# Nanobody design against a ribosomal protein L7/L12 domain

A histidine, the second of an adjacent pair on a helix, marked this site. Near it lay a glutamine, a patch of aliphatic side chains and the lysines of a second helix. The target was a ribosomal protein L7/L12 C-terminal domain-containing protein from Sphingobacteriaceae, possibly a single domain of it, and the binder was a nanobody.

Target sequence: MKKIRFTGWKKGVNKIEFIQLLHHNAGISLKEAKQIKDRIVDGEIVEINAKKEAAEYIINQSSNCGFQGEMIEE

Starting nanobody: QVQLVESGGGLVQSGDSLRLSCTASGRTFGILATGWYRQAPGKRRELVADIWSTGSTYYADSVKGRFTISRDNTKDTVYLQMNSLKPEDTAVYYCNAFDIDAEEEYWGKGTQVTVSS

Co-folded model of the target and the binder:
Amino acid sequence: MKKIRFTGWKKGVNKIEFIQLLHHNAGISLKEAKQIKDRIVDGEIVEINAKKEAAEYIINQSSNCGFQGEMIEE
Amino acid sequence: QVQLVESGGGLVQSGDSLRLSCTASGRTFGILATGWYRQAPGKRRELVADIWSTGSTYYADSVKGRFTISRDNTKDTVYLQMNSLKPEDTAVYYCNAFDIDAEEEYWGKGTQVTVSS
Repeated sequence: MKKIRFTGWKKGVNKIEFIQLLHHNAGISLKEAKQIKDRIVDGEIVEINAKKEAAEYIINQSSNCGFQGEMIEE
Repeated sequence: QVQLVESGGGLVQSGDSLRLSCTASGRTFGILATGWYRQAPGKRRELVADIWSTGSTYYADSVKGRFTISRDNTKDTVYLQMNSLKPEDTAVYYCNAFDIDAEEEYWGKGTQVTVSS
């Protein structure tokens, strides 16, 4: 398992695409994914766990959605 | 409030097809995604497929190419066409819907699918 830290977002992002990304790739419920998106948009630093391969994909695709994320070491 | 009613389950032989239906009633305007989960005895519930208000679809790897999810908006109904069924597909299939505005998940009571070899 790896940890992803989301540190910010840009105006004009695709928020729905980000919710889909989390739901389908991190195994997070839709409700949780929406809540994570809301917290990031509100300025919180949010961390989630995912398998290594999923984490790499999530970080890459979150940038395309306008969300800033980085993999962090435990 | 949204209520989900599944139908179409049953006992079939390996290689057969089934179509599951999930009809939603109530306040359906905020539903972002509707999907199918399944749970076999002793296993965790797993996402099988979903369809989003945008038209986007997702399939678990174990069902890709065999299952097709679709929606009829005039009937508030989502279908799961299950082709080339295998004994491993045996499970209770649950319809799930998420209302993004209400932040609520809704679950059907499930429909049994049993595939004999």

All structures and binding changes came from computational prediction, and none was measured. Residues are numbered sequentially along each chain, without an antibody numbering scheme. Each design was made from and compared with the baseline, the best design up to that point.

Design 1. W52T/E103N/E105Q was likely a setback. In CDR2, Trp52 had lain against target Ile16, Ile19, Gln20, His24 and Leu30. In CDR3, Glu103 had formed a salt bridge with target Lys34, and Glu105 had grazed target Ser29 and Leu30. The variant could not be placed reliably, so its contacts were unknown. Losing either the large ring or the charges could have been responsible.

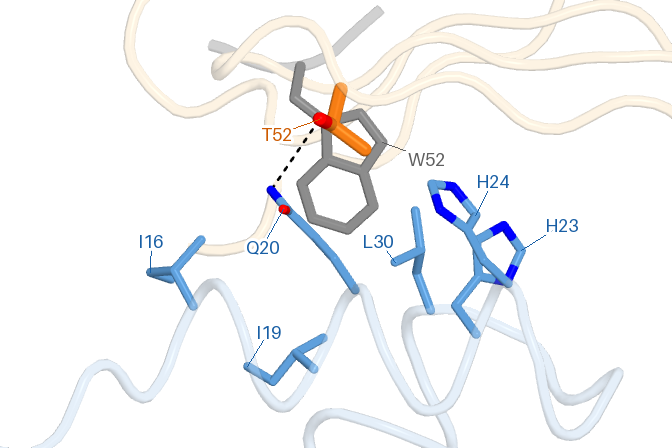
W52T near target Ile16, Gln20, His24 and Leu30, with the old side chain gray, the new one orange and target residues blue. These views use one predicted model apiece and draw its polar contacts as dashes; a bond that most other predictions lack is treated as absent in the text.

Design 2. With A33G, predicted binding went down. Ala33 in CDR1 had only brushed target Leu30, and the glycine variant had no dependable pose. So slight a contact explained little, though glycine may have loosened the backbone.

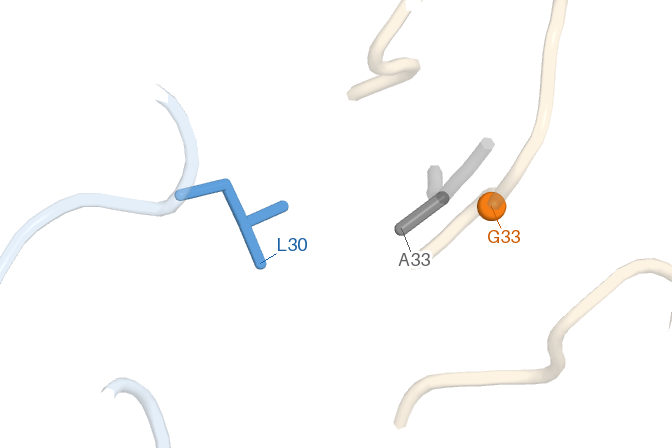
A33G beside target Leu30.

Design 3. For the F98V variant, the computed strength of binding shrank. Phe98 in CDR3 had rested on target Leu30, Lys31 and Lys34, whose hydrocarbon portions suit an aromatic ring. Valine, which gave no trustworthy complex, was probably too short to cover them.

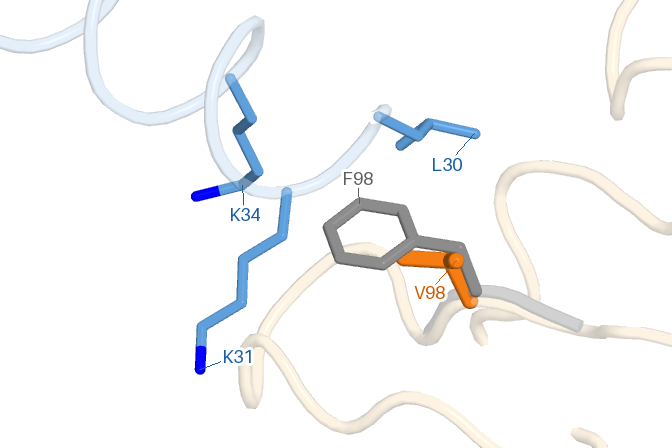
F98V with target Leu30, Lys31 and Lys34.

Design 4. The I100E replacement helped predicted binding and entered the baseline. Ile100 in CDR3 had leaned on target Lys34, whereas Glu100 lay against target Ile16. Binder Glu103 also reached Ile16 and gained a salt bridge to target Lys37, while binder Phe98 exchanged target Lys31 for Ile19. Binder Leu32 lost Ile16, and Trp52 lost Ile19. Extra negative charge plausibly suited the lysine-rich surface, although Glu100 made no salt bridge itself.

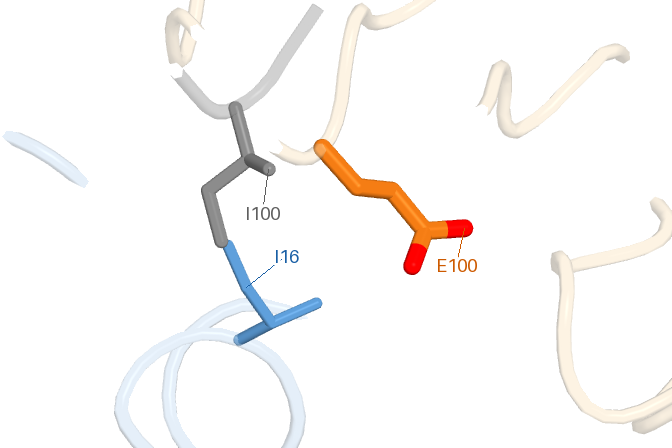
I100E near target Ile16, with the two designs superimposed.

Design 5. Modeling suggested that, upon S56D/Y58H/E103M, the binder lost much of its affinity. In CDR2, Ser56 had hydrogen-bonded to target Gln20 and Tyr58 had rested on target His24. Binder Glu103 had paired with target Lys34 and Lys37, which uncharged methionine could not do. No convincing pose emerged, and the three effects could not be separated.

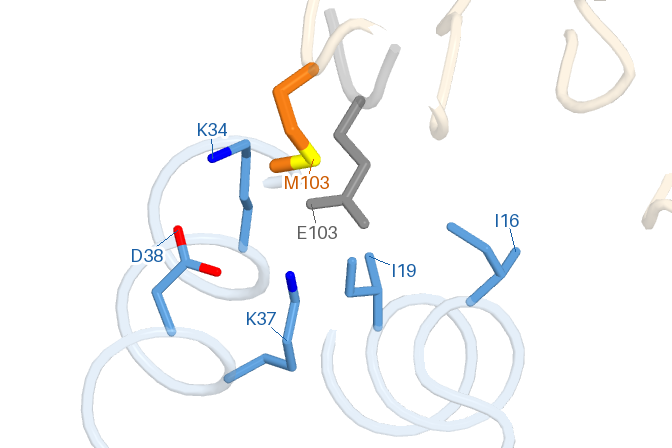
E103M overlaid on the baseline pose, with target Ile16, Lys34, Lys37 and Asp38.

Design 6. In the model, D50P/Y58H/E100I appeared to leave the binder far worse at binding. Asp50 in CDR2 had hydrogen-bonded to target His24, a bond that a proline side chain cannot make. The design also shrank the neighboring ring at binder position 58 and undid the favorable replacement at 100. Its placement was uncertain, and any of these could have contributed.

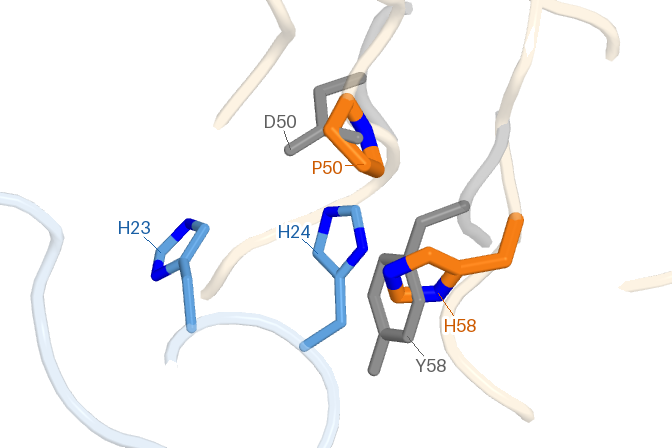
Y58H and D50P overlaid on the baseline pose, with target His23 and His24.

Design 7. D50E was likely a step backward. It kept the binder carboxylate that had engaged target His24 but extended it by a methylene, and the complex was no longer well defined. The longer reach may have fitted poorly in this baseline's pose.

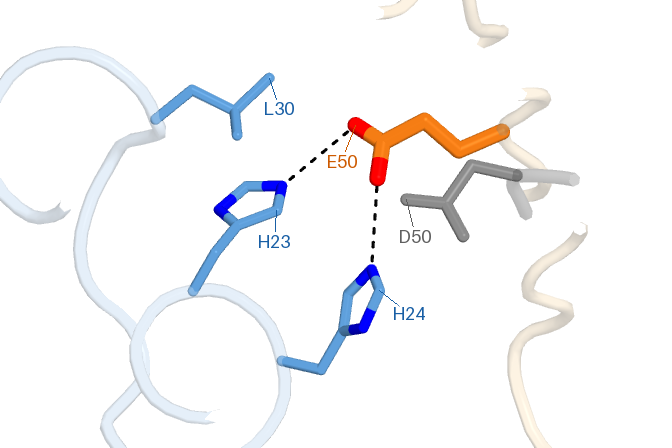
D50E with target His23, His24 and Leu30.

Design 8. With W52Q/E103Q, predicted binding turned sharply downward. Binder Trp52 had covered target Ile16, Gln20, His24 and Leu30, and binder Glu103 had bridged to target Lys34 and Lys37. Glutamine offered neither a broad ring nor a charge, and no credible pose remained. As in design 1, the two losses were confounded.

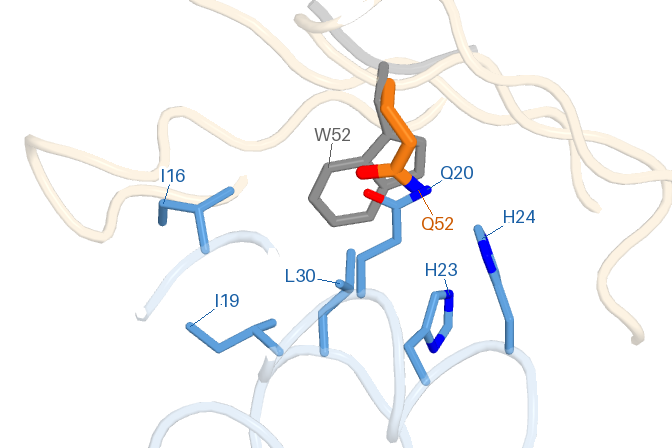
W52Q overlaid on the baseline pose, with target Ile16, Gln20, His24 and Leu30.

Design 9. For the D50N variant, modeled binding weakened greatly. Asparagine nearly matches aspartate in shape and can still form hydrogen bonds, yet the binder no longer settled on the target. This suggested that target His24 favored a charged acceptor at binder position 50.

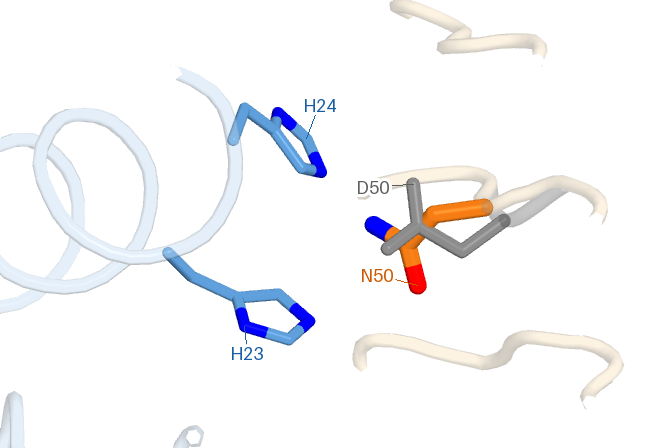
D50N overlaid on the baseline pose, with target His23 and His24.

Design 10. The N96Y/E100Y/E105W replacements hurt predicted binding badly. In CDR3, Asn96 had skimmed target Leu30, Glu105 had sat against it, and Glu100 had met target Ile16. Aromatic rings might have suited those aliphatic partners, but they added bulk and removed two negative charges. The uncertain structure could not distinguish crowding from lost charge.

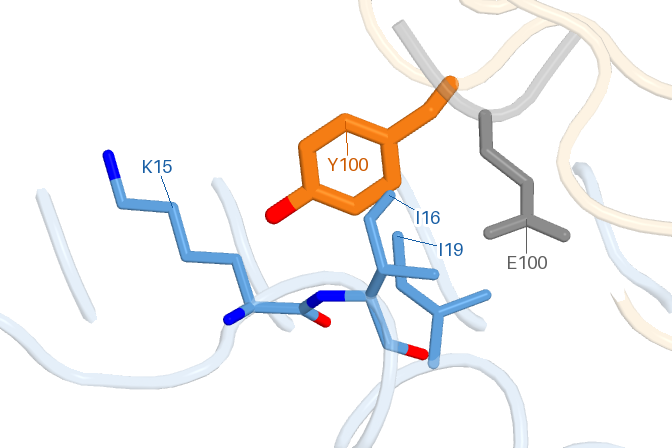
E100Y overlaid on the baseline pose, with target Lys15, Ile16 and Ile19.

Design 11. Modeling suggested that N96I cost the binder much of its affinity and left it without a reliable pose. The marginal contact of Asn96 with target Leu30 did not explain this. At the base of CDR3, a small polar side chain may have supported the loop's shape.

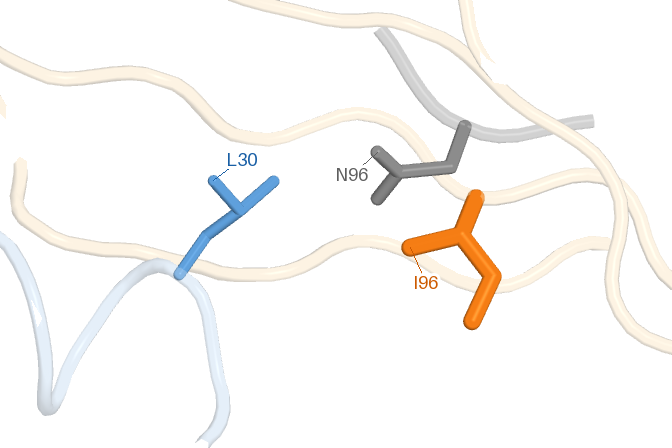
N96I beside target Leu30.

Design 12. In the model, F98V, now on the baseline carrying Glu100, appeared to leave the binder far worse at binding. Here binder Phe98 had lain on target Ile19 and Leu30, and valine again gave no well-defined complex. Leu30 was the partner shared with design 3, suggesting that it needed a large side chain over it.

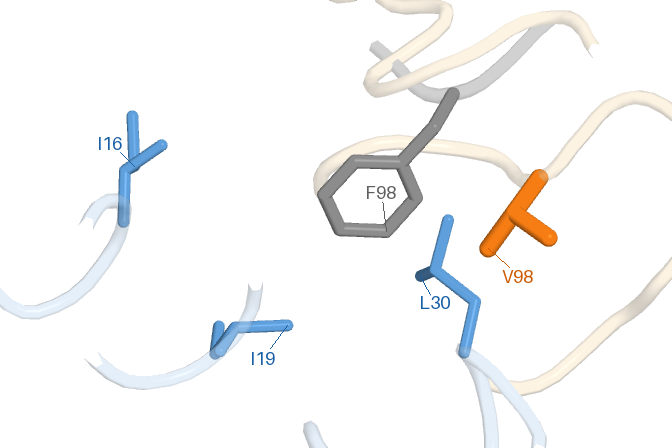
F98V with target Ile16, Ile19 and Leu30.

Design 13. Y58K was likely a major setback. Binder Tyr58 had set its ring against target His24, while the lysine variant could not be positioned with confidence. A flexible, positively charged chain was probably a poor substitute for a flat face beside a histidine.

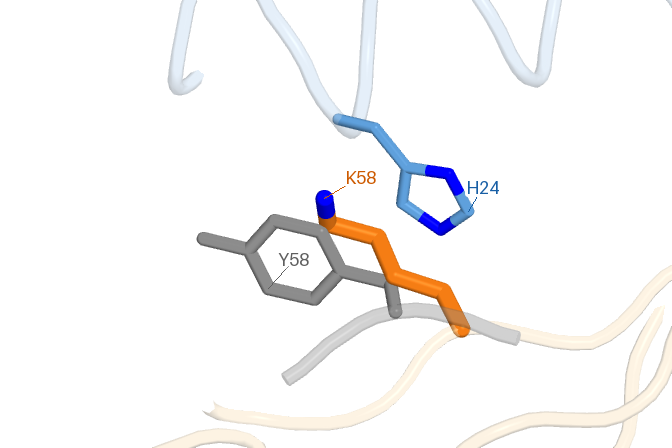
Y58K beside target His24.

Design 14. With D50E/T57L/E103D, predicted binding went up, and all three joined the baseline. The pose shifted, and binder Glu50 hydrogen-bonded to target His23 as well as His24. Binder Asp103 kept the salt bridge to target Lys34 and hydrogen-bonded to Gln35, giving up Ile16 and Lys37. Position 57 in CDR2 made no lasting contact before or after. Binder Phe98 moved from target Ile19 back to Lys31 and Lys34, while Ser56 lost its bond to target Gln20 and Glu100 left Ile16. Since D50E alone had scored worse, Glu50 probably depended on its companions, though none could be credited individually.

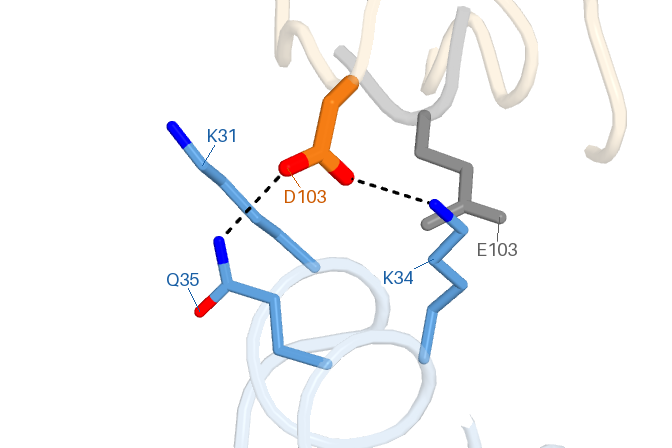
E103D near target Lys31, Lys34 and Gln35, with the two designs superimposed.

Design 15. For the F29S variant, the computed strength of binding grew, and it became the baseline. Neither residue at this CDR1 position touched the target consistently, so contacts did not explain the gain. An effect on loop conformation was possible.

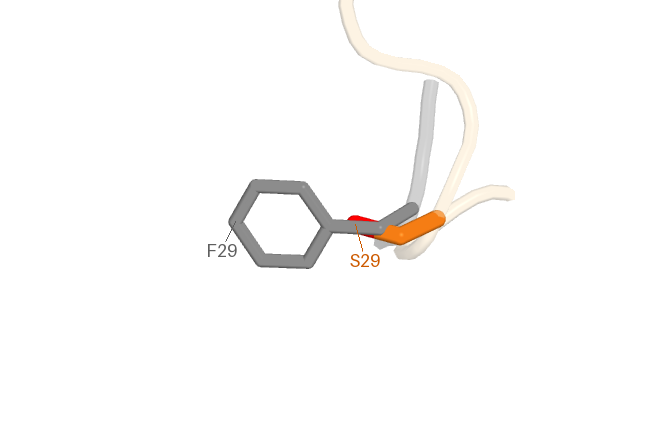
F29S, with no target residue close enough to be drawn.

Design 16. The W52D replacement hurt predicted binding severely and left the pose unresolved. This time the loss of binder Trp52, which had spanned target Ile16, Gln20, His24 and Leu30, was isolated. A short, charged side chain presumably could not cover that partly hydrophobic surface, consistent with the threonine and glutamine variants.

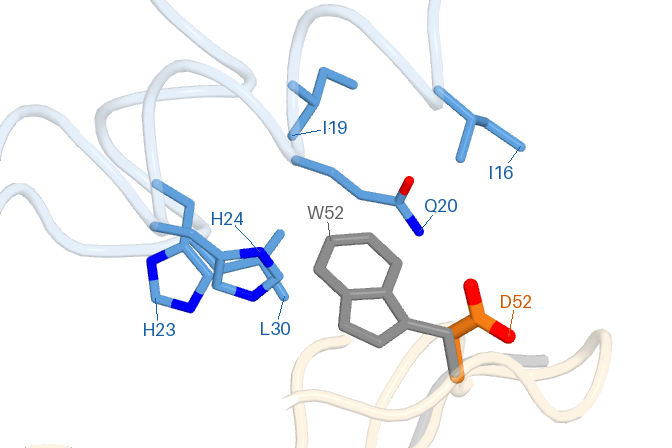
W52D overlaid on the baseline pose, with target Ile16, Gln20, His24 and Leu30.

Design 17. Modeling suggested that, upon S56Q/A102E, the binder gained affinity, and both were carried forward. Binder Ser56 had by then only grazed target Gln20, and the longer Gln56 restored a hydrogen bond. Position 102 in CDR3 had no regular partner as either residue. Binder Leu32 regained target Ile16, while Glu100 formed a backbone hydrogen bond with target Lys34 and Asp103 nestled against that lysine. The restored bond and the added charge were both plausible contributors.

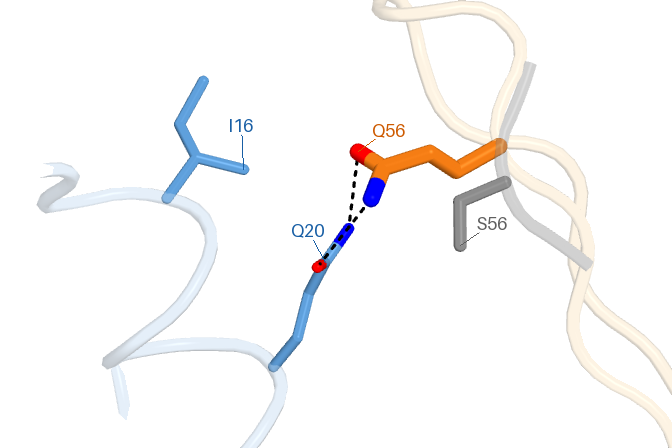
S56Q with target Ile16 and Gln20.

Design 18. In the model, Y58V appeared to leave the binder much worse at binding, with no dependable placement. Valine kept hydrophobic character at binder position 58 but lacked the reach and ring that tyrosine had offered target His24. Together with the lysine and histidine variants, this pointed to a preference for a large aromatic face.

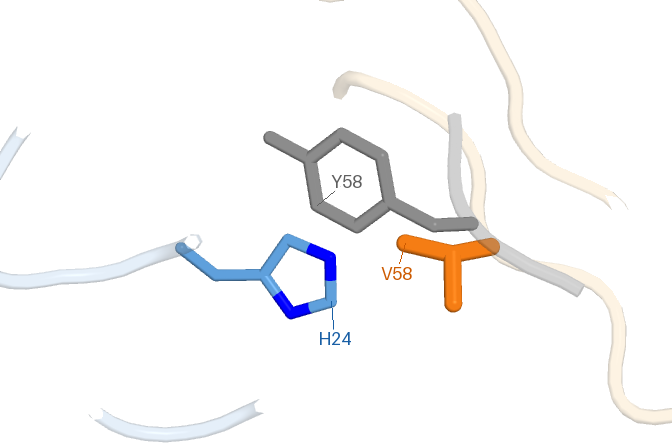
Y58V beside target His24.

Design 19. E50V was likely a large step backward. Binder Glu50 had hydrogen-bonded to target His23 and His24, which valine's side chain could not do, and the complex became uncertain. The result again suggested that the histidines favored a carboxylate.

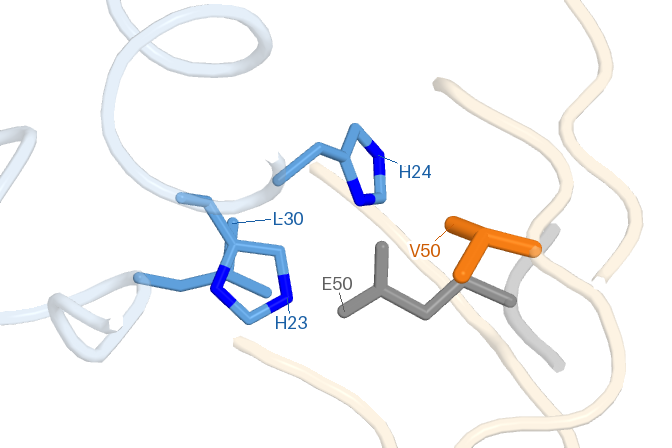
E50V with target His23, His24 and Leu30.

The best overall was design 17, carrying F29S/D50E/S56Q/T57L/I100E/A102E/E103D. Its predicted binding was far better than that of the starting nanobody, and its interface was modeled with confidence.

Final nanobody: QVQLVESGGGLVQSGDSLRLSCTASGRTSGILATGWYRQAPGKRRELVAEIWSTGQLYYADSVKGRFTISRDNTKDTVYLQMNSLKPEDTAVYYCNAFDEDEDEEYWGKGTQVTVSS

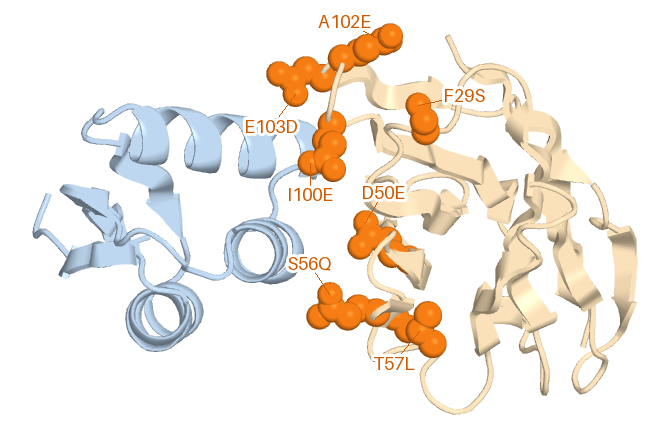
The final complex, with the target pale blue, the binder pale orange and side chains that differ from the start as orange spheres.

The predictions favored a binder that met the target's histidines with both an acid and a ring. That meant a carboxylate at binder position 50, with glutamate preferred only alongside Leu57 and Asp103, and Tyr58 against target His24. Framework Leu47 rested on target His23. They also favored large aromatics over the aliphatic patch, with binder Trp52 across target Ile16, Gln20, His24 and Leu30, and binder Phe98 on target Leu30, Lys31 and Lys34.

Around that core, the favored design had Gln56 hydrogen-bonded to target Gln20, Leu32 and Thr54 on target Ile16, and Ser29 away from the interface. Its CDR3 was acidic, with Glu100 and Asp103 at target Lys34 and Glu105 against target Lys31, although Asp103 remained near the like charge of target Asp38. The predictions argued against smaller or nonaromatic residues at binder positions 52, 58 and 98, uncharged residues at 50, glycine at 33 and bulky hydrophobic residues at 96. Every design that removed an acid from CDR3 also fared worse, though each included other replacements.